# Design review of an antibody Fv against ribosomal protein bS20

The site on bacterial small ribosomal subunit protein bS20 posed a problem of mixed chemistry. Its mostly helical surface set alanines and larger nonpolar residues among charged, mainly basic side chains, so a binder had to cover greasy patches without burying an unpaired charge. All structures and binding outcomes here were computed, not measured.

Target sequence: MAQHKQALKRHRQSLKRNARNQHYTSMLRTYVKRARAAIAENPATAGEVIRKATSIIDRVSAKGVIPARTASRKIGRLMKAHAKALAGS

Starting Fv: VH: EVQLVESGGGLVQPGGSLRLSCAASGFTVSSYVMHWVRQAPGKGLEWVGALLRFDMTTYNSNLKSRFTISRDTSKNTVYLQMNSLRAEDTAVYYCARGNRKLGGLILAYWGQGTLVTVSS VL: DIQMTQSPSSLSASVGDRVTITCRASESIGIYRSWYQQKPGKAPKLLIYNADKLHSGVPSRFSGSGSGTDFTLTISSLQPEDFATYYCKQFLYGKSTFGQGTKVEIK

Modelled complex:
């Protein structure tokens, strides 16, 4: 009886954690997509959209949803894409 | 050989306007990010702005409304139009070329500078 | 715009000394970092690009390092010709910013 109640509690907590992680992952994807679209449309004015995306990536990483290396790689790829678009290559 | 030669500096009164020129040789200005950087006497370097490929521009936020960067591809020349000049705009103005690729934002080539003096 | 703070603003050192100049950015996301040397009456010269790449013709005693908000220029053995002012620069979000400069004087 006590073991069954504890198993149900652990299951509910796992569902909450998974939903939270999926929320942050989905938000990260949205902001990265917006930043890439801004770079494609007009790289000279994309800076603020990119700043927002990097802030989101850092926040998602700080919550433990993605590893710090993954966050650094995602930010680095955005910055490289922006610089390439500004140079026109 | 890459060369950048600034001209058009001189004495101007406060509130006045001046257009600086940067004549380039050894490369085509439309193929590179072109920058303006200034240095007040005895002071540090201050980035003014850049002319990006496809005539997009970006500026130091403090100067945006008064300064405009443009080019004339037929003359292989970049311009800095300065309006509503103030005493604090007194500086040597440098033209610089970025690198071609991702390093287009790194200033490997500089002109000698042209002096702008804003005084009554 | 990103703020760039160099330290020290000036220093005096002897020939042969190891000199380190630090630049701190107000935000941690610059990947296009460069260092410039300027002698009196001359245009600046590029020393280091992309944080740690030595520009052509720059002596190997110059090196760059750092990540995040902090990056450094090191002169491993100061020479008399290294008397100059040094500037860091960062590009981020479509804009460039220079540090305020560090004057290096030879004792």
């Amino acid at each position: 009886m006590a073991q069954h109640k504890q198993a149900l509690k652990r299951h509910r907590q796992s569902l909450k954690r998974n939903a939270r992680n999926q929320h942050y992952t989905s938000m990260l994807r949205t902001y990265v997509k917006r930043a890439r679209a801004a770079i494609a449309e007009n790289p000279a004015t994309a800076g603020e959209v990119i700043r927002k995306a990097t802030s989101i990536i850092d926040r998602v990483s700080a919550k433990g949803v993605i590893p710090a290396r993954t966050a650094s790689r995602k930010i680095g790829r955005l910055m490289k894409a922006h610089a390439k678009a500004l140079a026109g290559s | 050989e890459v060369q950048l030669v600034e001209s058009g500096g001189g004495l101007v009164q406060p509130g006045g306007s001046l257009r600086l020129s940067c004549a380039a040789s050894g490369f085509t200005v439309s193929s590179y990010v072109m920058h303006w950087v200034r240095q007040a006497p005895g002071k540090g370097l201050e980035w003014v702005g850049a002319l990006l490929r496809f005539d997009m521009t970006t500026y130091n936020s403090n100067l945006k409304s008064r300064f405009t960067i443009s080019r004339d591809t037929s003359k292989n020349t970049v311009y800095l139009q300065m309006n509503s000049l103030r005493a604090e705009d007194t500086a040597v103005y440098y033209c610089a070329r970025g690198n071609r690729k991702l390093g287009g934002l790194i200033l490997a080539y500089w002109g000698q500078g042209t002096l702008v003096t804003v005084s009554s | 715009d990103i703020q760039m703070t160099q330290s020290p603003s000036s220093l005096s050192a002897s020939v042969g000394d190891r000199v380190t100049i630090t630049c701190r950015a107000s935000e941690s996301i610059g990947i296009y970092r460069s260092w410039y040397q300027q002698k009196p009456g001359k245009a600046p010269k590029l020393l280091i690009y992309n944080a740690d790449k030595l520009h052509s013709g720059v002596p190997s005693r110059f090196s760059g390092s750092g990540s995040g908000t902090d990056f450094t220029l090191t002169i491993s053995s100061l020479q008399p010709e290294d008397f100059a002012t040094y500037y860091c620069k960062q590009f981020l979000y479509g804009k460039s910013t220079f540090g305020q400069g560090t004057k290096v004087e030879i004792k």

Numbering is sequential along each chain and follows no antibody scheme. Binder residues carry VH or VL, and unprefixed residues belong to the target. Each design was made from, and compared with, the best one so far, called the template.

1. VL G30Y came out far ahead of the starting Fv in the prediction and became the template. The starting Fv had no reliable placement on the target, whereas the new CDR-L1 tyrosine lay against I75 and M79. A ring where there had been no side chain probably gave the loop a nonpolar anchor.

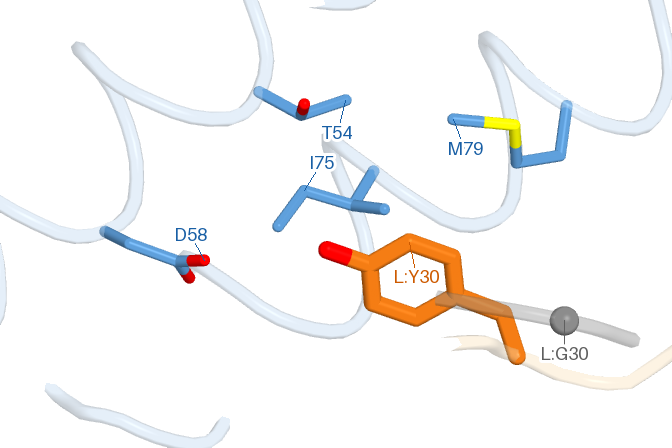
VL G30Y near T54, D58, I75 and M79, with the old residue gray, the new one orange and target residues blue. The close-ups each come from a single predicted structure, whose polar contacts are dashed; the discussion ignores those that don't recur across predictions.

2. VL E27R/F91Y/L92E fell far behind in the prediction. In the template, VL E27 formed a salt bridge with R51, VL F91 rested on L86 and VL L92 on M79; the variant could not be placed with confidence. Facing R51 with a like charge and putting a carboxylate beside methionine were both plausible costs, though neither was isolated.

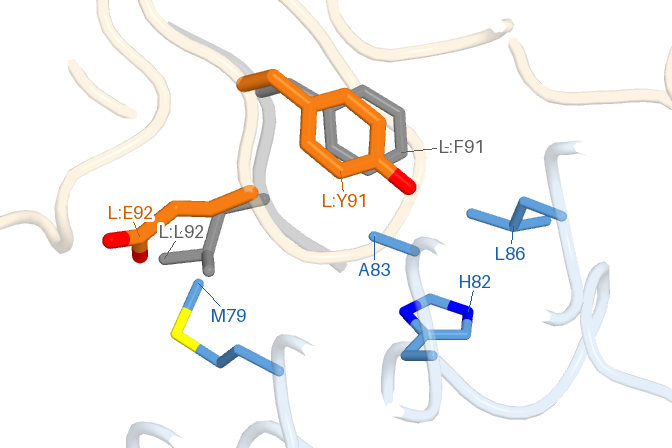
VL F91Y/L92E with target M79, H82, A83 and L86.

3. VL Y93T also finished far behind. This CDR-L3 tyrosine had spanned G47, I50 and R51 while hydrogen bonding to T54, and no dependable binding mode remained without it. Threonine kept a hydroxyl but presumably lacked the reach and breadth to cover that stretch of helix.

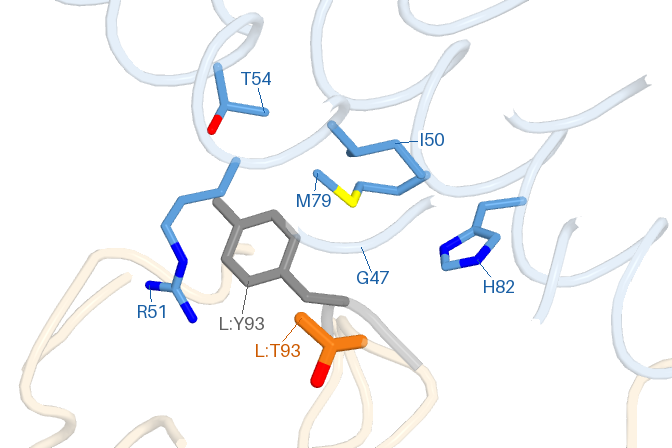
VL Y93T laid onto the template's pose, near target G47, I50, R51 and T54.

4. With VH L52W, the design came out ahead in the prediction and was carried forward. The CDR-H2 leucine had touched A44 and L86, and tryptophan covered L86 and A87 instead. VH V33 now reached A87, VH M56 reached L86, and VH R53 formed a backbone-to-backbone hydrogen bond with L86, although VH L105 left A83. The larger ring seemed to seat VH better against the helix end.

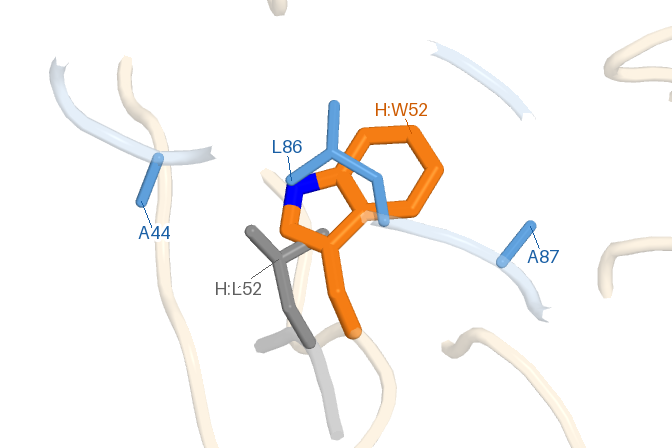
VH L52W with target A44, L86 and A87.

5. VH R53K/M56Y with VL H55E landed far behind the new template. VH K53 still met A87 and G88 but lacked the arginine's packing on L86 and its hydrogen bonds to the K84 and L86 backbone. VH Y56 kept P43 and A44 but also lost L86, while VL position 55 made no lasting contact in either form. A looser hold around L86 was a likely contributor.

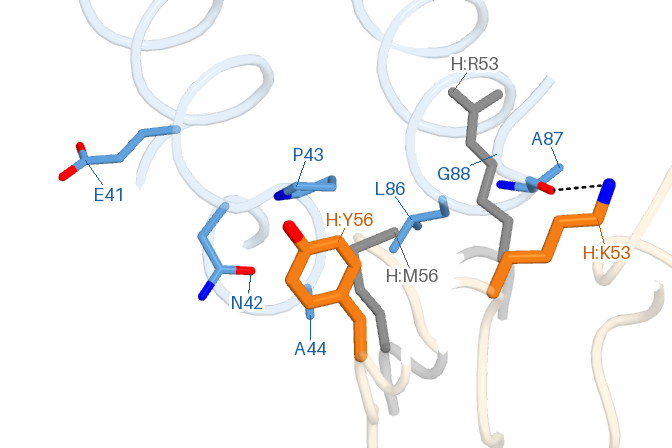
VH R53K/M56Y near target P43, A44, L86, A87 and G88.

6. The prediction put VH R53Y with VL F91M/Y93E far behind, with no trustworthy placement. VH R53 had held the helix end, VL F91 had only grazed L86, and VL Y93 had contacted G47, I50, R51, T54 and M79. Losing that tyrosine echoed design 3, but the other substitutions could have added to the damage.

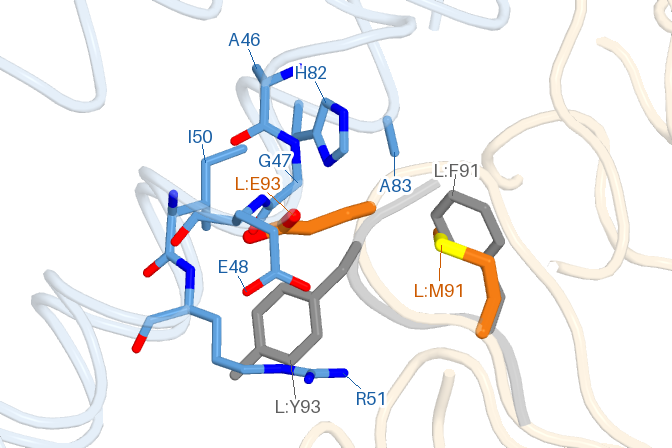
VL F91M/Y93E laid onto the template's pose, near target G47, I50, R51, H82 and A83.

7. VH R53L with VL I31W/L92V came out far behind. VH L53 kept none of the arginine's contacts, VL W31 retained K80 but lost M79, and VL V92 stayed on M79. VH M56 also slipped off L86, and VL Y32 off M79. Both chains thus gave up contacts, and no single substitution could be blamed.

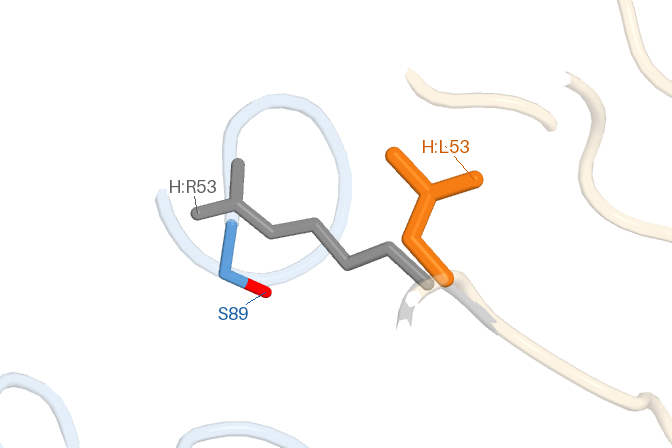
VH R53L near target S89, with the old binder laid onto the new pose.

8. VH T58I/R100N with VL L92I trailed the template by a wide margin. VH T58 had rested on A44, VH R100 had made a backbone hydrogen bond to S89, and VL L92 had lain against M79. The variant's placement was too uncertain to show which change mattered.

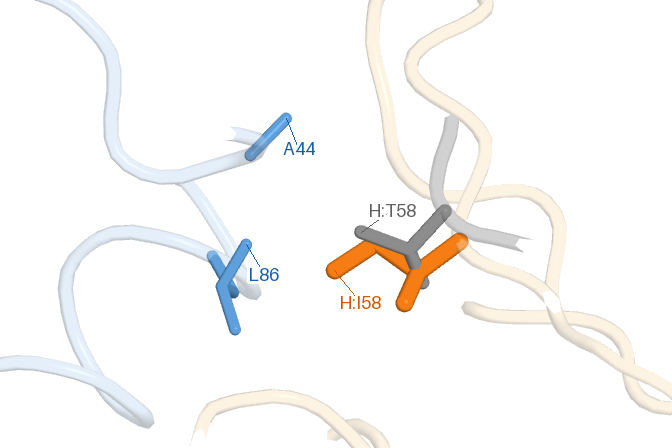
VH T58I with target A44 and L86.

9. VH L102D came out about level in the prediction, and the template stayed. Neither leucine nor aspartate at this CDR-H3 position engaged the target consistently, which may explain the tolerance. Packing of VH W52 on A87, VH R53 on L86 and VL I31 on K80 disappeared at no evident cost.

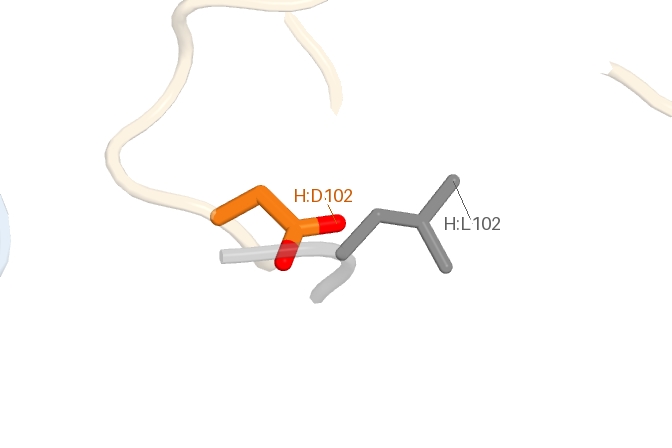
VH L102D, with no target residue close enough to be drawn.

10. VH W52F with VL I29S/Y93F dropped far behind and had no reliable pose. It shrank the ring that had covered L86 and A87, removed an isoleucine lying on T54, I75 and M79, and took the hydroxyl from the tyrosine hydrogen bonded to T54. Any of these could have hurt, so the hydroxyl's own value remained open.

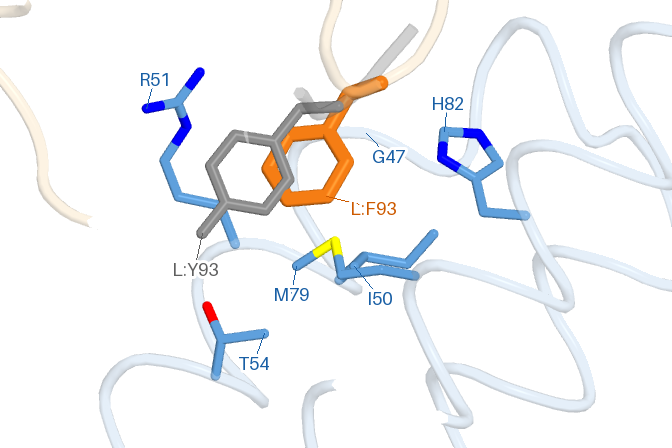
VL Y93F near target G47, I50, R51 and T54.

11. VL Y32R alone left the design far behind in the prediction. The tyrosine had sat against M79 and A83, and with arginine no convincing complex emerged. That nonpolar patch probably suited a neutral ring better than a flexible cation, especially with K80 nearby.

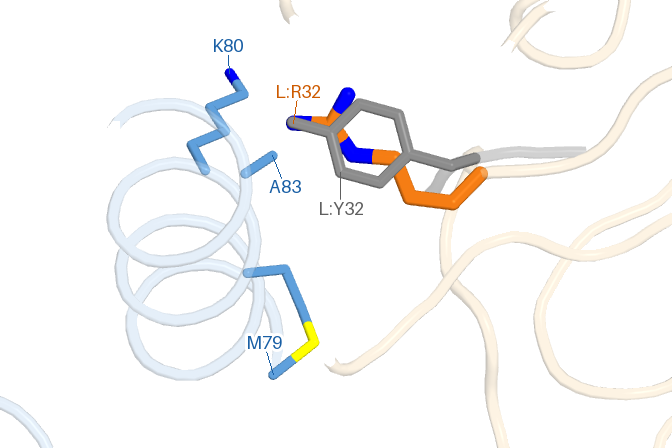
VL Y32R laid onto the template's pose, with target M79, K80 and A83.

12. VH V33S/L102D/L105I moved ahead in the prediction and became the template. VH D102 formed a salt bridge with K80 and VH I105 brushed A83 and A87, where neither leucine had held a contact. VH R100 gained packing on A83 and K84 and a hydrogen bond to the G88 backbone. Meanwhile VH S33 left A87, VL I31 left K80 and VL Y32 left A83. Since VH L102D alone had been neutral, its salt bridge apparently depended on one or both accompanying substitutions.

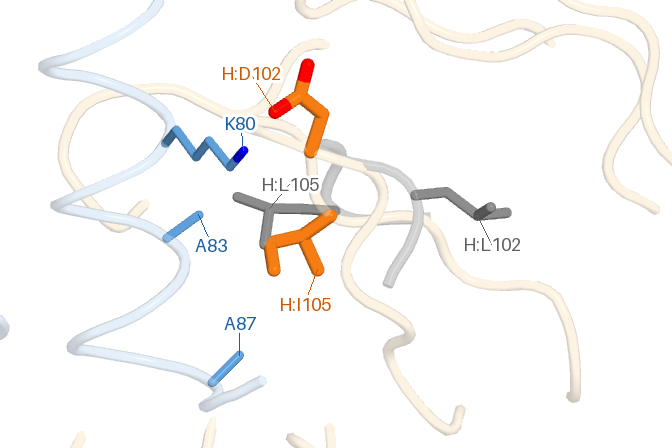
VH L102D/L105I with target K80, A83 and A87, the old binder laid onto the new pose.

13. VH W52F with VL Y93D/G94M ended far behind. VH F52 still covered L86 and A87, and VL M94 made fuller contact with H82 and L86 than glycine had. VL D93, however, merely skimmed R51, abandoning G47, I50 and T54. Elsewhere VH gained contacts at A85 and S89 and shed others at P43, A44 and G88. Given design 3, the missing tyrosine was the likeliest cause.

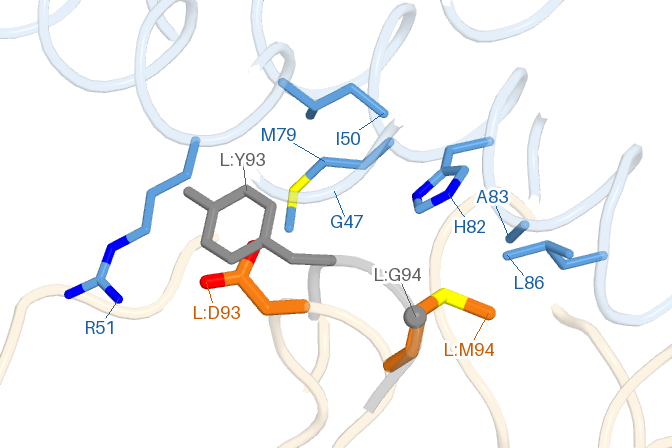
VL Y93D/G94M near target G47, I50, R51, H82 and L86.

14. VH R100Y with VL F91Y/L92V came out behind. VH Y100 kept packing on A83, A87 and S89 but lost K84 and the hydrogen bonds to the G88 and S89 backbone. VL Y91 made only glancing contacts, and VL V92 remained on M79. The VH D102 salt bridge also broke, and VL Y30 stopped packing on T54 and D58, suggesting a cost spread across the interface.

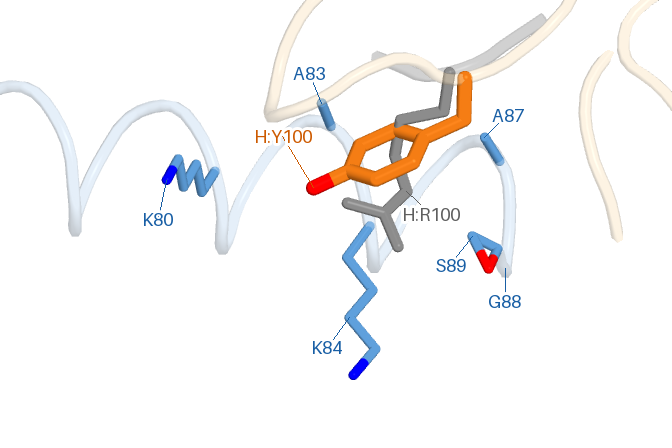
VH R100Y near target A83, K84, A87, G88 and S89.

15. The prediction placed VH D102F/G103N/I105F behind the template. VH F102 traded the salt bridge for packing on K80 and K84, VH N103 lost the glycine's faint contacts, and VH F105 settled on A83. VH R100 let go of A83, K84 and G88. The added packing, with new contacts from VH R53 to A85 and VL I31 to M79, apparently did not repay these losses.

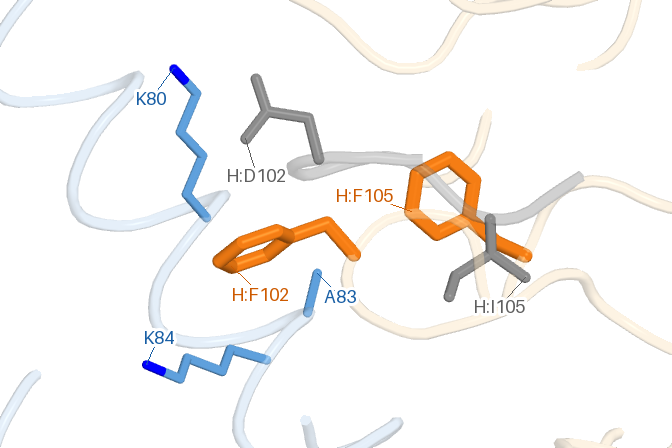
VH D102F/I105F with target K80, A83 and K84, the old binder laid onto the new pose.

16. VL Y30F roughly tied with the template and was not adopted. Phenylalanine stayed on T54 and I75 but lost the tyrosine's packing and hydrogen bond with D58. This suggested that the ring, more than the hydroxyl, supplied the benefit at this position.

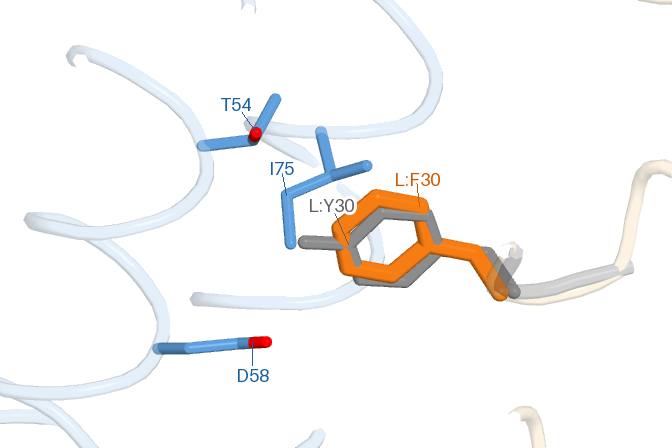
VL Y30F with target T54, D58 and I75.

17. VH R53Y came out about even in the prediction, leaving the template unchanged. Tyrosine preserved the backbone-to-backbone hydrogen bond with L86 while giving up packing on L86, A87 and G88. That bond, absent in designs 5 and 7, may have mattered more than the side chain. The result also pointed to the VL substitutions in design 6, although the template differed there.

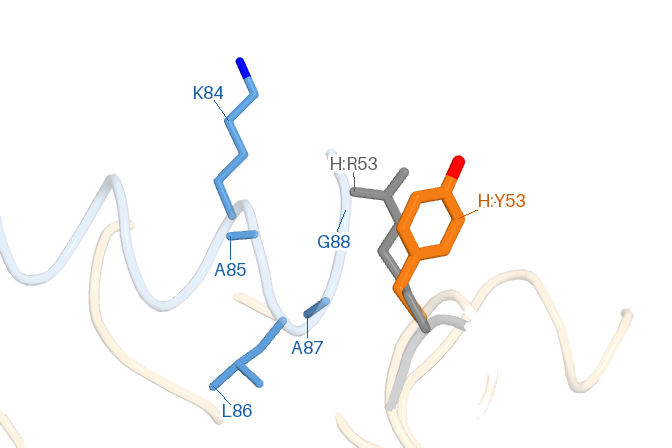
VH R53Y near target K84, A85, L86, A87 and G88.

Design 12 was the best overall, carrying VH V33S/L52W/L102D/L105I and VL G30Y. It came out far ahead of the starting Fv in the prediction, with a confidently modelled interface.

Final Fv: VH: EVQLVESGGGLVQPGGSLRLSCAASGFTVSSYSMHWVRQAPGKGLEWVGALWRFDMTTYNSNLKSRFTISRDTSKNTVYLQMNSLRAEDTAVYYCARGNRKDGGIILAYWGQGTLVTVSS VL: DIQMTQSPSSLSASVGDRVTITCRASESIYIYRSWYQQKPGKAPKLLIYNADKLHSGVPSRFSGSGSGTDFTLTISSLQPEDFATYYCKQFLYGKSTFGQGTKVEIK

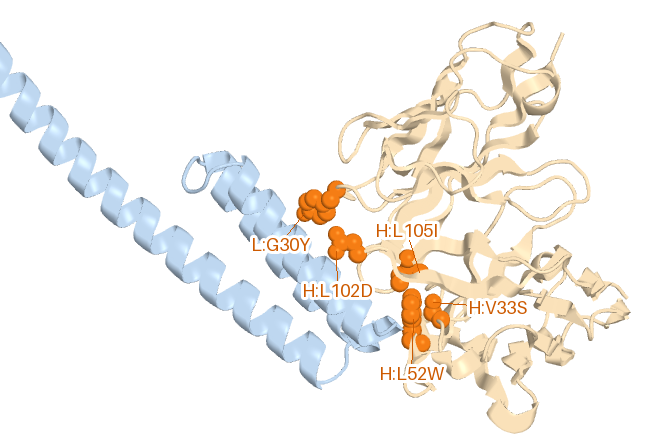
The whole final complex, with the target pale blue, the binder pale orange and side chains that differ from the start as orange spheres.

For this target, the predictions favored aromatic rings laid against the helices. These were tyrosine or phenylalanine at VL 30 over T54 and I75, tyrosine at VL 32 on M79, tyrosine at VL 93 across G47, I50, R51 and T54, and tryptophan at VH 52 over L86 and A87. VL L92 added cover on M79, as did VH M56 and VH T58 around A44.

The favored polar contacts paired acids with the target's bases, VL E27 with R51 and VH D102 with K80, the latter seen only alongside VH S33 and VH I105. VH R53 and VH R100 hydrogen bonded to the backbone near the target's C terminus, and VH 53 also accepted tyrosine. Support for these polar contacts came mostly from combined substitutions and was less certain.

The predictions argued most clearly against a small residue at VL 93 and arginine at VL 32. They also disfavored combinations that put acids at VL 92 or VL 93, reversed the charge at VL 27, or exchanged the polar contacts of CDR-H3 for aromatic bulk.